User: What chemical problem does this site on the inosine/xanthosine triphosphatase from the Microgenomates group pose for a minibinder?

Expert: It mixes aromatic and aliphatic surface with charges of both signs. A binder has to cover the oily patches while accommodating the polar groups beside them. All structures and outcomes here are computational predictions of the interface, not measurements.

User: The target is: MRTSTKEGEHSLLNFAERYKKELDGLNLPPDIVVASGSEIKVNAVKEALRFLFPGREFRFRAISVSSEINEQPVGNETITGAENRLKNAEAKWTDEAPKSALFISIENGLFEEKIRGDTRWVDKAVVVIKLPDGRMASFVSGGVIFPKEAVEATSAKSNAGFKSNIVGTTLVEMGFVKNKQDPQSDLTRGAFTRNQQMVGAIMGALIRAGG

The starting binder is: SDEEKVEELKELVKISEKKKIILNIVQAEVAEYVKENIGDEDEEEYISVLSPDEFLYWLAKNPKFSFLLDVLLDILR

Predicted complex (target, then binder):
């Protein structure tokens, strides 16, 4: 007697079902605060929540806040920046709309890493979240190697280098990429986009928070 | 065979952005495990920049992690 094999036909639903215990444990409020005015970041949050909670309705609020770090985050400053955005967005939310919310912060930054003996600049998305009950979690995405030439040129810009200039702009100026808001796509020839970086890291942070 | 599993997974993620995102989450978790539990930060950094195809081949070549090919097939099929 032939049996139905449902695992291979609904892999996306299978993923959510596999983590159902963690996701149920989140007890998410309907209000989702994104610690950025960036439409790309808000859309990544929407996509991640739609993936994990299909059919659920959420209200999204984008709150533009300072990261209190360089415009181009580097190394551990990337984590600090994400945490600062989260704290600053929570403070603004509490003053203006004293309802519980999930707070999400996303920060891309460059990490100087040694890949098989060669020093490389690697871009990663860092996500930090805070649940209404105070639980926090973070997740760091996979990395995309950025051209050393563009990173060095950004650092050398006369108007304060990384403090005031982002490498994405330099990548466009030097002809490495077309879109400074998704250099990952061109640099990997479509294999890994910034949206995929962000959505994956948001999902990873949420699953960690619920476990 | 592990080679056959890799080829199937490559096809599953090639045309599906959502399946590729799932694979990238697993890749990041494996990298973190290598750093935190094995203590090999150099290998963690290498894993973190592999393309989807390269990561699948990496799993097949590393017996400690090759069981993840079956886990990924179970999730993504």
């Amino acid at each position: 007697m032939r049996t139905s094999t449902k695992e291979g036909e609904h892999s996306l639903l299978n993923f959510a079902e596999r983590y159902k215990k963690e996701l149920d444990g989140l007890n998410l409020p309907p209000d989702i605060v994104v610690a950025s005015g960036s439409e790309i970041k808000v859309n990544a949050v929407k996509e991640a929540l739609r993936f994990l909670f299909p059919g659920r309705e959420f209200r999204f609020r984008a709150i533009s806040v300072s990261s209190e770090i360089n415009e181009q985050p580097v190394g551990n400053e990337t984590i600090t920046g994400a945490e600062n955005r989260l704290k600053n967005a929570e403070a603004k939310w509490t003053d203006e709309a004293p309802k519980s919310a999930l707070f999400i912060s996303i920060e891309n930054g460059l990490f100087e890493e040694k890949i098989r003996g060669d020093t490389r600049w690697v871009d990663k998305a860092v996500v930090v979240i805070k649940l209404p009950d105070g639980r926090m979690a973070s997740f760091v995405s996979g990395g995309v190697i950025f051209p050393k030439e563009a990173v060095e040129a950004t650092s050398a810009k006369s108007n304060a280098g990384f403090k005031s200039n982002i490498v994405g702009t330099t990548l466009v100026e030097m002809g490495f990429v077309k879109n400074k808001q998704d250099p990952q796509s061109d640099l990997t020839r479509g294999a890994f986009t910034r949206n995929q970086q962000m959505v994956g890291a948001i999902m990873g942070a949420l699953i960690r928070a619920g476990g | 065979s592990d080679e056959e599993k890799v080829e199937e997974l490559k096809e599953l993620v090639k045309i599906s952005e959502k399946k590729k995102i799932i694979l990238n989450i697993v890749q990041a978790e494996v990298a973190e495990y290598v750093k935190e539990n094995i203590g090999d930060e150099d290998e963690e950094e290498y894993i973190s920049v592999l393309s989807p195809d390269e990561f699948l081949y990496w799993l097949a070549k590393n017996p400690k992690f090759s069981f993840l090919l079956d886990v990924l097939l179970d999730i993504l099929r």

What does K20E do to the binder in the first trial?

Expert: The binder becomes far less likely to bind, by the model. Its K20, on helix 2, only grazes target G190, A191 and Q196, and the glutamate variant has no reliable placement. Such light contacts do not explain the loss.

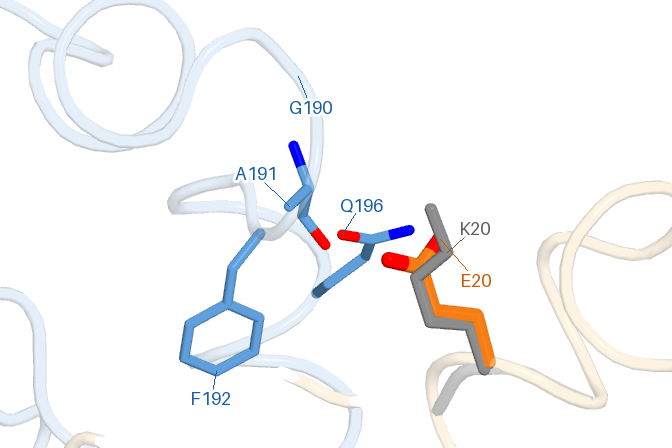
K20E overlaid on the earlier pose near target G190, A191, F192 and Q196, with the old side chain gray, the new one orange and target residues blue. These views use one predicted model apiece and draw its polar contacts as dashes; some don't hold up in repeat predictions, and the text doesn't count them.

User: What about E29Q/E32K?

Expert: These are predicted to destabilize the complex greatly. Both helix 2 glutamates form salt bridges with target R208, and E29 also rests against target F139. With one neutralized and the other reversed, no dependable pose emerges. The arginine probably needs acidic partners, though the mutations' shares cannot be separated.

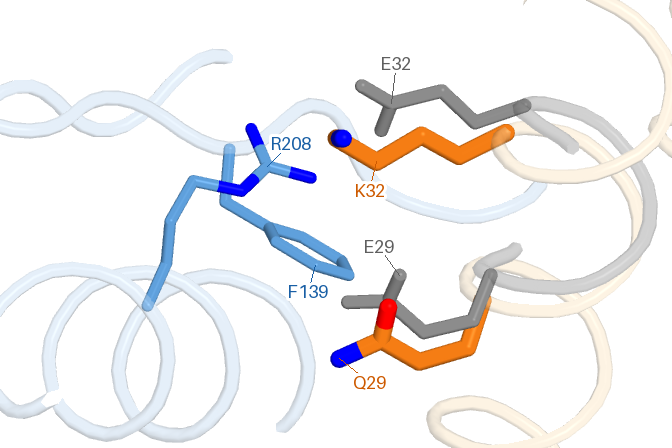
E29Q/E32K with target F139 and R208.

User: And E44R?

Expert: It is expected to hurt badly. Binder E44 sits in a loop and brushes target K124, while the arginine variant finds no convincing fit. Placing a positive charge near that lysine may be the cause.

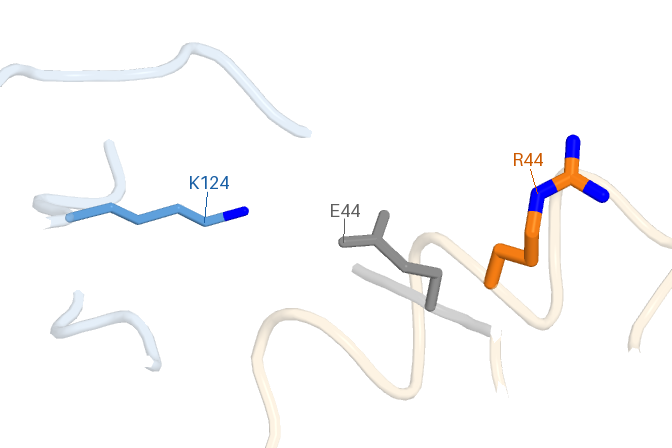
E44R overlaid on the earlier pose beside target K124.

User: How does N24V/A28L fare?

Expert: The modelled interaction gets much weaker. On helix 2, N24 lies against target F192 and A28 against target F139, but the variant's placement is uncertain. Leucine may crowd the alanine's space, or valine may lack a useful polar group.

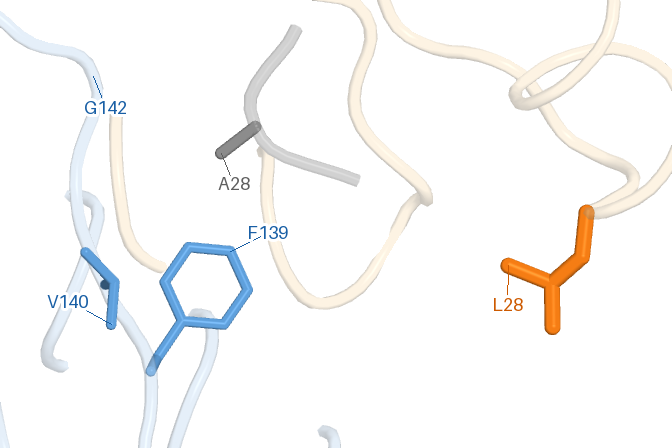
A28L overlaid on the earlier pose near target F139, V140 and G142.

User: What happens with Y46K?

Expert: The model makes binding much less likely. The loop tyrosine leans on target R116, and lysine replaces that contact with a positive charge close to the arginine. Repulsion is a plausible explanation.

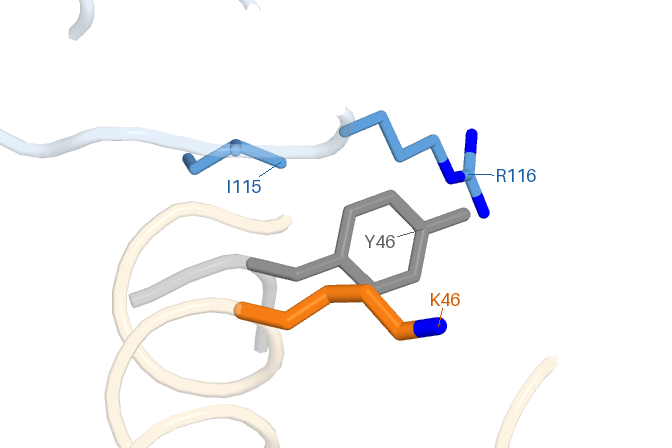
Y46K with target I115 and R116.

User: And I22E/E43Q?

Expert: A large destabilization is predicted, with no trustworthy pose. I22 on helix 2 nestles against target F15 and F51, an awkward setting for a charge. In the loop, glutamine cannot keep E43's salt bridge to target R116. Either change could be responsible.

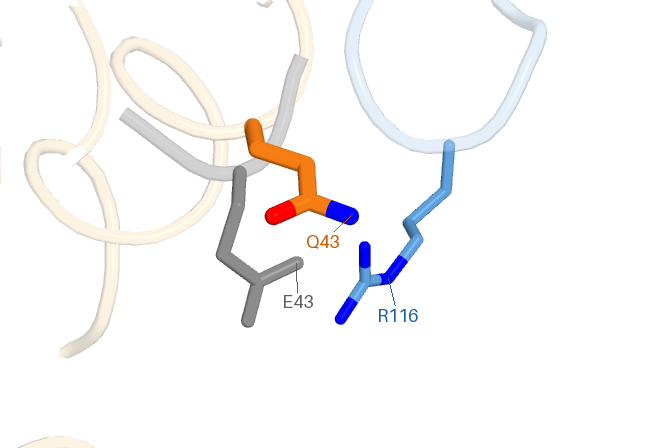
E43Q overlaid on the earlier pose beside target R116.

User: What does N24F do?

Expert: It is expected to hurt severely. Asparagine touches target F192, yet offering that ring an aromatic partner leaves the binder without a settled position. Phenylalanine may be too bulky or too nonpolar here.

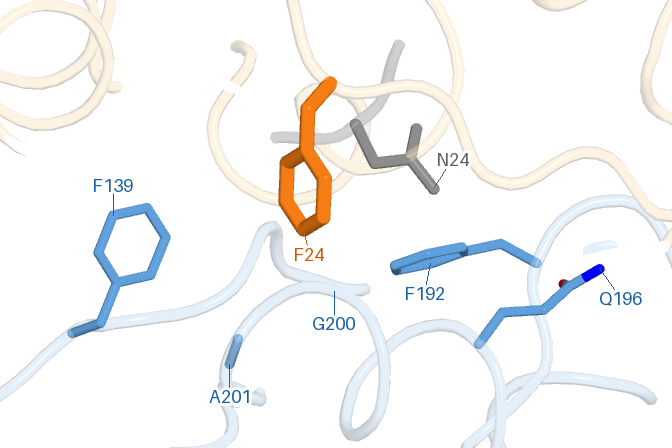
N24F with target F139, F192, Q196, G200 and A201.

User: How about N24H/A31S?

Expert: The modelled interaction gets stronger, and this becomes the baseline. H24 keeps the contact with target F192 and adds a hydrogen bond to the backbone of target A191. Histidine's flat, polar ring can do both jobs. Position 31, also on helix 2, has no lasting target contact as alanine or serine, so histidine is the likelier contributor, although this trial does not isolate it.

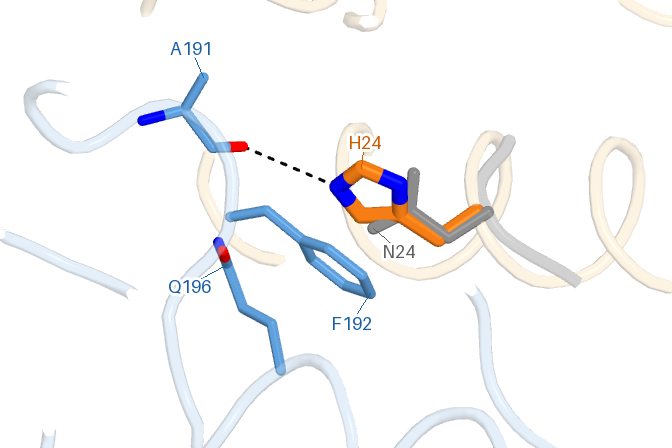
N24H with target A191, F192 and Q196.

User: What does E45I do to that baseline?

Expert: It is predicted to destabilize the complex sharply, leaving the pose unresolved. Loop residue E45 lies against target E113, despite their like charges, and hydrogen-bonds to the backbone of target K114. Isoleucine removes the repulsion but has no polar side chain, which may cost more.

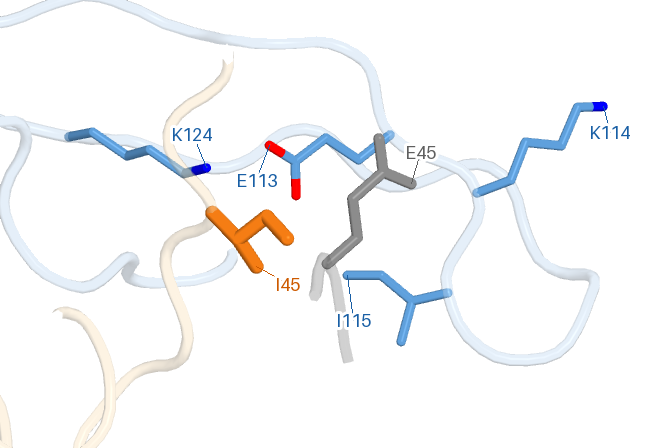
E45I overlaid on the earlier pose near target E113, K114, I115 and K124.

User: And I22A/E32N?

Expert: The binder is far less likely to bind, by the model. A22 still touches target F15, though with a smaller side chain, and N32 merely skims target R208 where glutamate made a salt bridge. Binder E44 also loses the salt bridge it makes to target K124 in this baseline, while binder E17 gains packing against target Q196. Reduced burial and lost charge pairing may both matter.

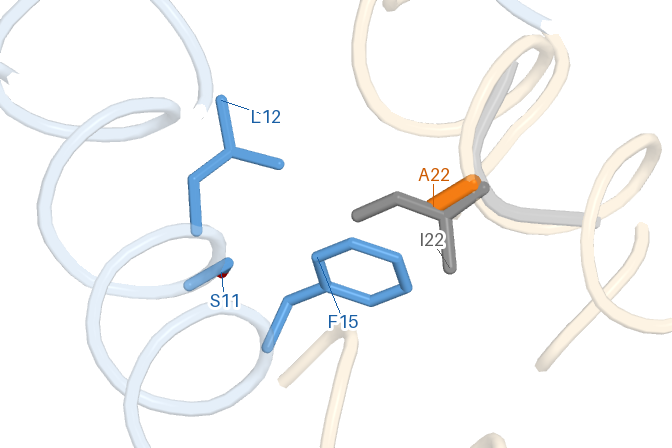
I22A with target S11, L12 and F15.

User: What comes of E17N/E32I?

Expert: The pair is expected to do substantial harm, and no credible pose results. E17 on helix 2 hydrogen-bonds to target Q196, which the shorter asparagine may not reach. Isoleucine cannot pair with target R208. Every replacement of E32 so far fares poorly, but always alongside another mutation.

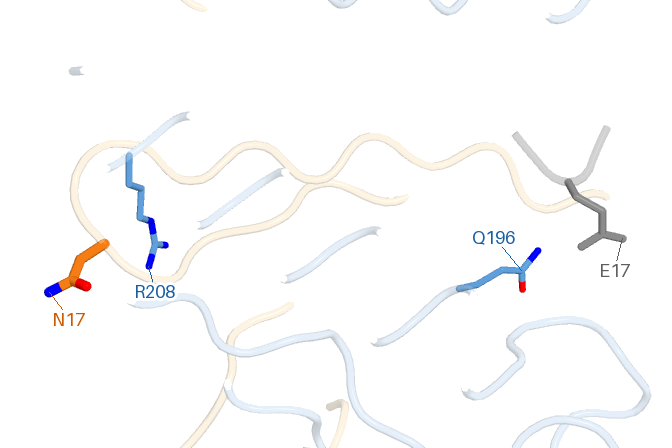
E17N overlaid on the earlier pose, with target Q196 and R208.

User: And H24F/A60G?

Expert: The modelled interaction weakens greatly, and the placement becomes unreliable. Phenylalanine cannot make histidine's hydrogen bond to target A191. A60 has no regular target contact, though glycine could loosen the binder's helix 3. The earlier N24F result suggests phenylalanine alone could account for the loss.

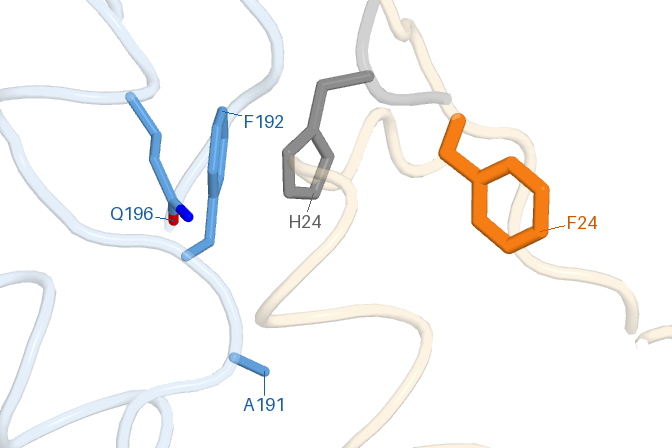
H24F overlaid on the earlier pose near target A191, F192 and Q196.

User: What about I25S?

Expert: Binding becomes much less likely in the model. I25, on helix 2, covers target F15, G200 and M203, whereas the serine variant has no well-defined pose. Glycine leaves room on the target helix for a large hydrophobic side chain, and small, polar serine probably cannot fill it.

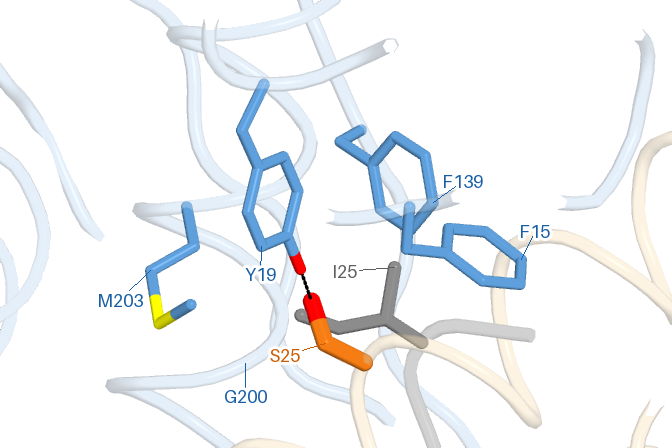
I25S with target F15, Y19, F139, G200 and M203.

User: How does H24F/E43Q turn out?

Expert: It is predicted to be strongly destabilizing. The binder shifts, and neither new residue holds a target contact, so the links to target A191, F192 and R116 disappear. Binder I25 also leaves target F15, and binder E44 loses its bridge to target K124. Binder E45 no longer sits near the like charge of target E113, but that relief seems insufficient.

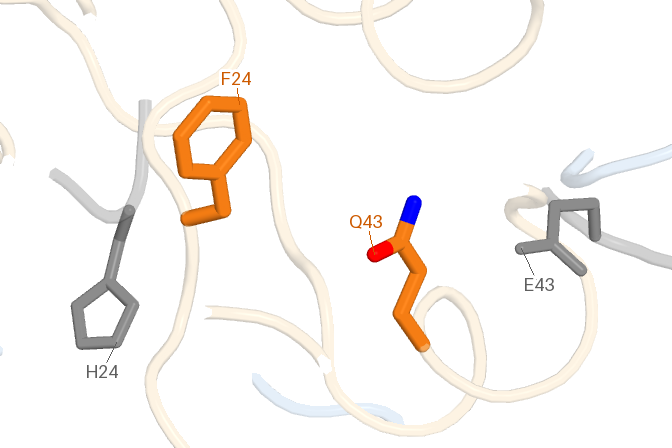
H24F/E43Q, with the old binder overlaid on the new pose and no target residue near enough to draw.

User: And Y46E?

Expert: It is expected to help greatly, and becomes the baseline. The pose shifts, and position 46 trades its contact with target R116 for a salt bridge to target K124, packing against target E113 and I115, and a backbone-to-backbone hydrogen bond with target K114. Binder E43 and E44 lose their salt bridges, and E46 replaces E45 as the acid near target E113.

Elsewhere, binder K35 pairs with target E113, binder I22 meets target Y19, and binder A28 meets target S141. Together with Y46K, this suggests that the basic residues here favor an acid, although the gain probably reflects the whole rearrangement.

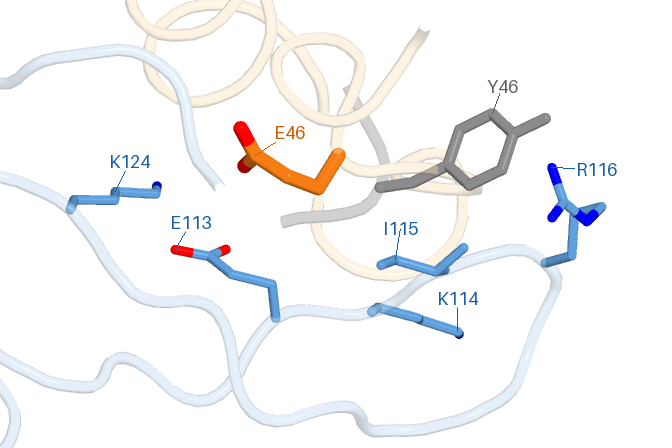
Y46E with target E113, K114, I115, R116 and K124.

User: What does D42E/I75L do?

Expert: The modelled interaction is about the same, so the baseline stays. Loop position 42 has no persistent target contact with either acid. On helix 4, L75 keeps isoleucine's contacts with target Y19 and K20 but loses target A16. Binder E45 gains a salt bridge to target R116, and binder S48 gains a backbone hydrogen bond with target G143, while E46 loses its own with target K114. These exchanges may cancel.

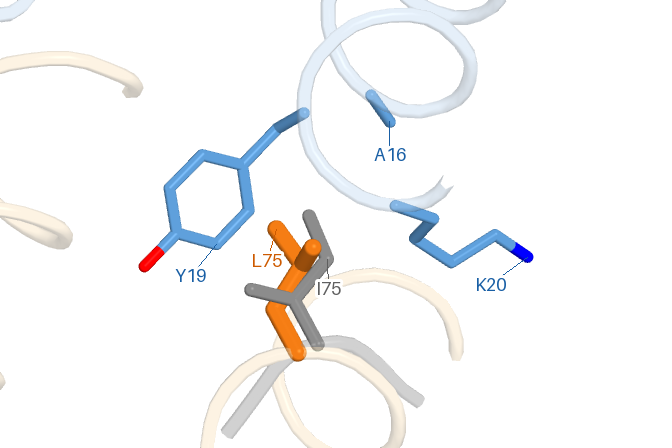
I75L with target A16, Y19 and K20.

User: Which design is best overall?

Expert: The one carrying N24H/A31S/Y46E, which is predicted to bind far better than the start, with a confidently modelled interface.

Its sequence is: SDEEKVEELKELVKISEKKKIILHIVQAEVSEYVKENIGDEDEEEEISVLSPDEFLYWLAKNPKFSFLLDVLLDILR

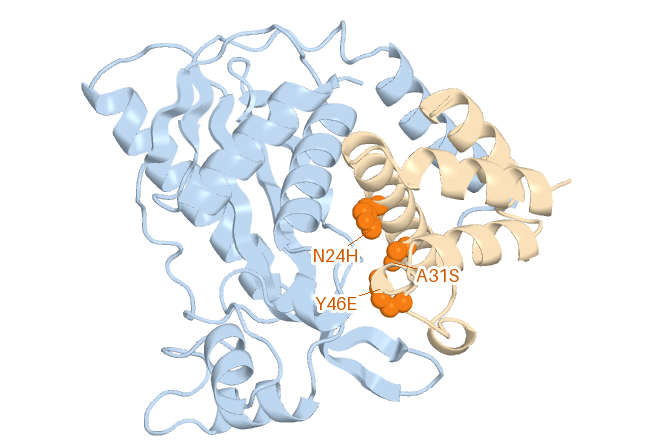
The final complex, with the target pale blue, the binder pale orange and side chains that differ from the start as orange spheres.

User: So what does this target want from a binder?

Expert: The predictions favor a hydrophobic face on helix 2 with well-placed charges around it. Binder I25 covers target F15, F139, G200 and M203, and has the most direct support. Binder I21 and I22 extend that face, while V49 and I75 add nonpolar contacts from the loop and helix 4. Position 75 appears to tolerate leucine.

At binder position 24, histidine is favored beside target F192, though its hydrogen bond to target A191 is absent from the final pose. Glutamate at binder position 46 suits target K124. Acids at binder positions 29 and 32 for target R208, and a small residue at 28, also look preferable, but that evidence comes from paired mutations.

The predictions argue against phenylalanine at binder position 24, serine at 25, positive charge at 44 or 46, isoleucine at 45 and, for unclear reasons, glutamate at 20.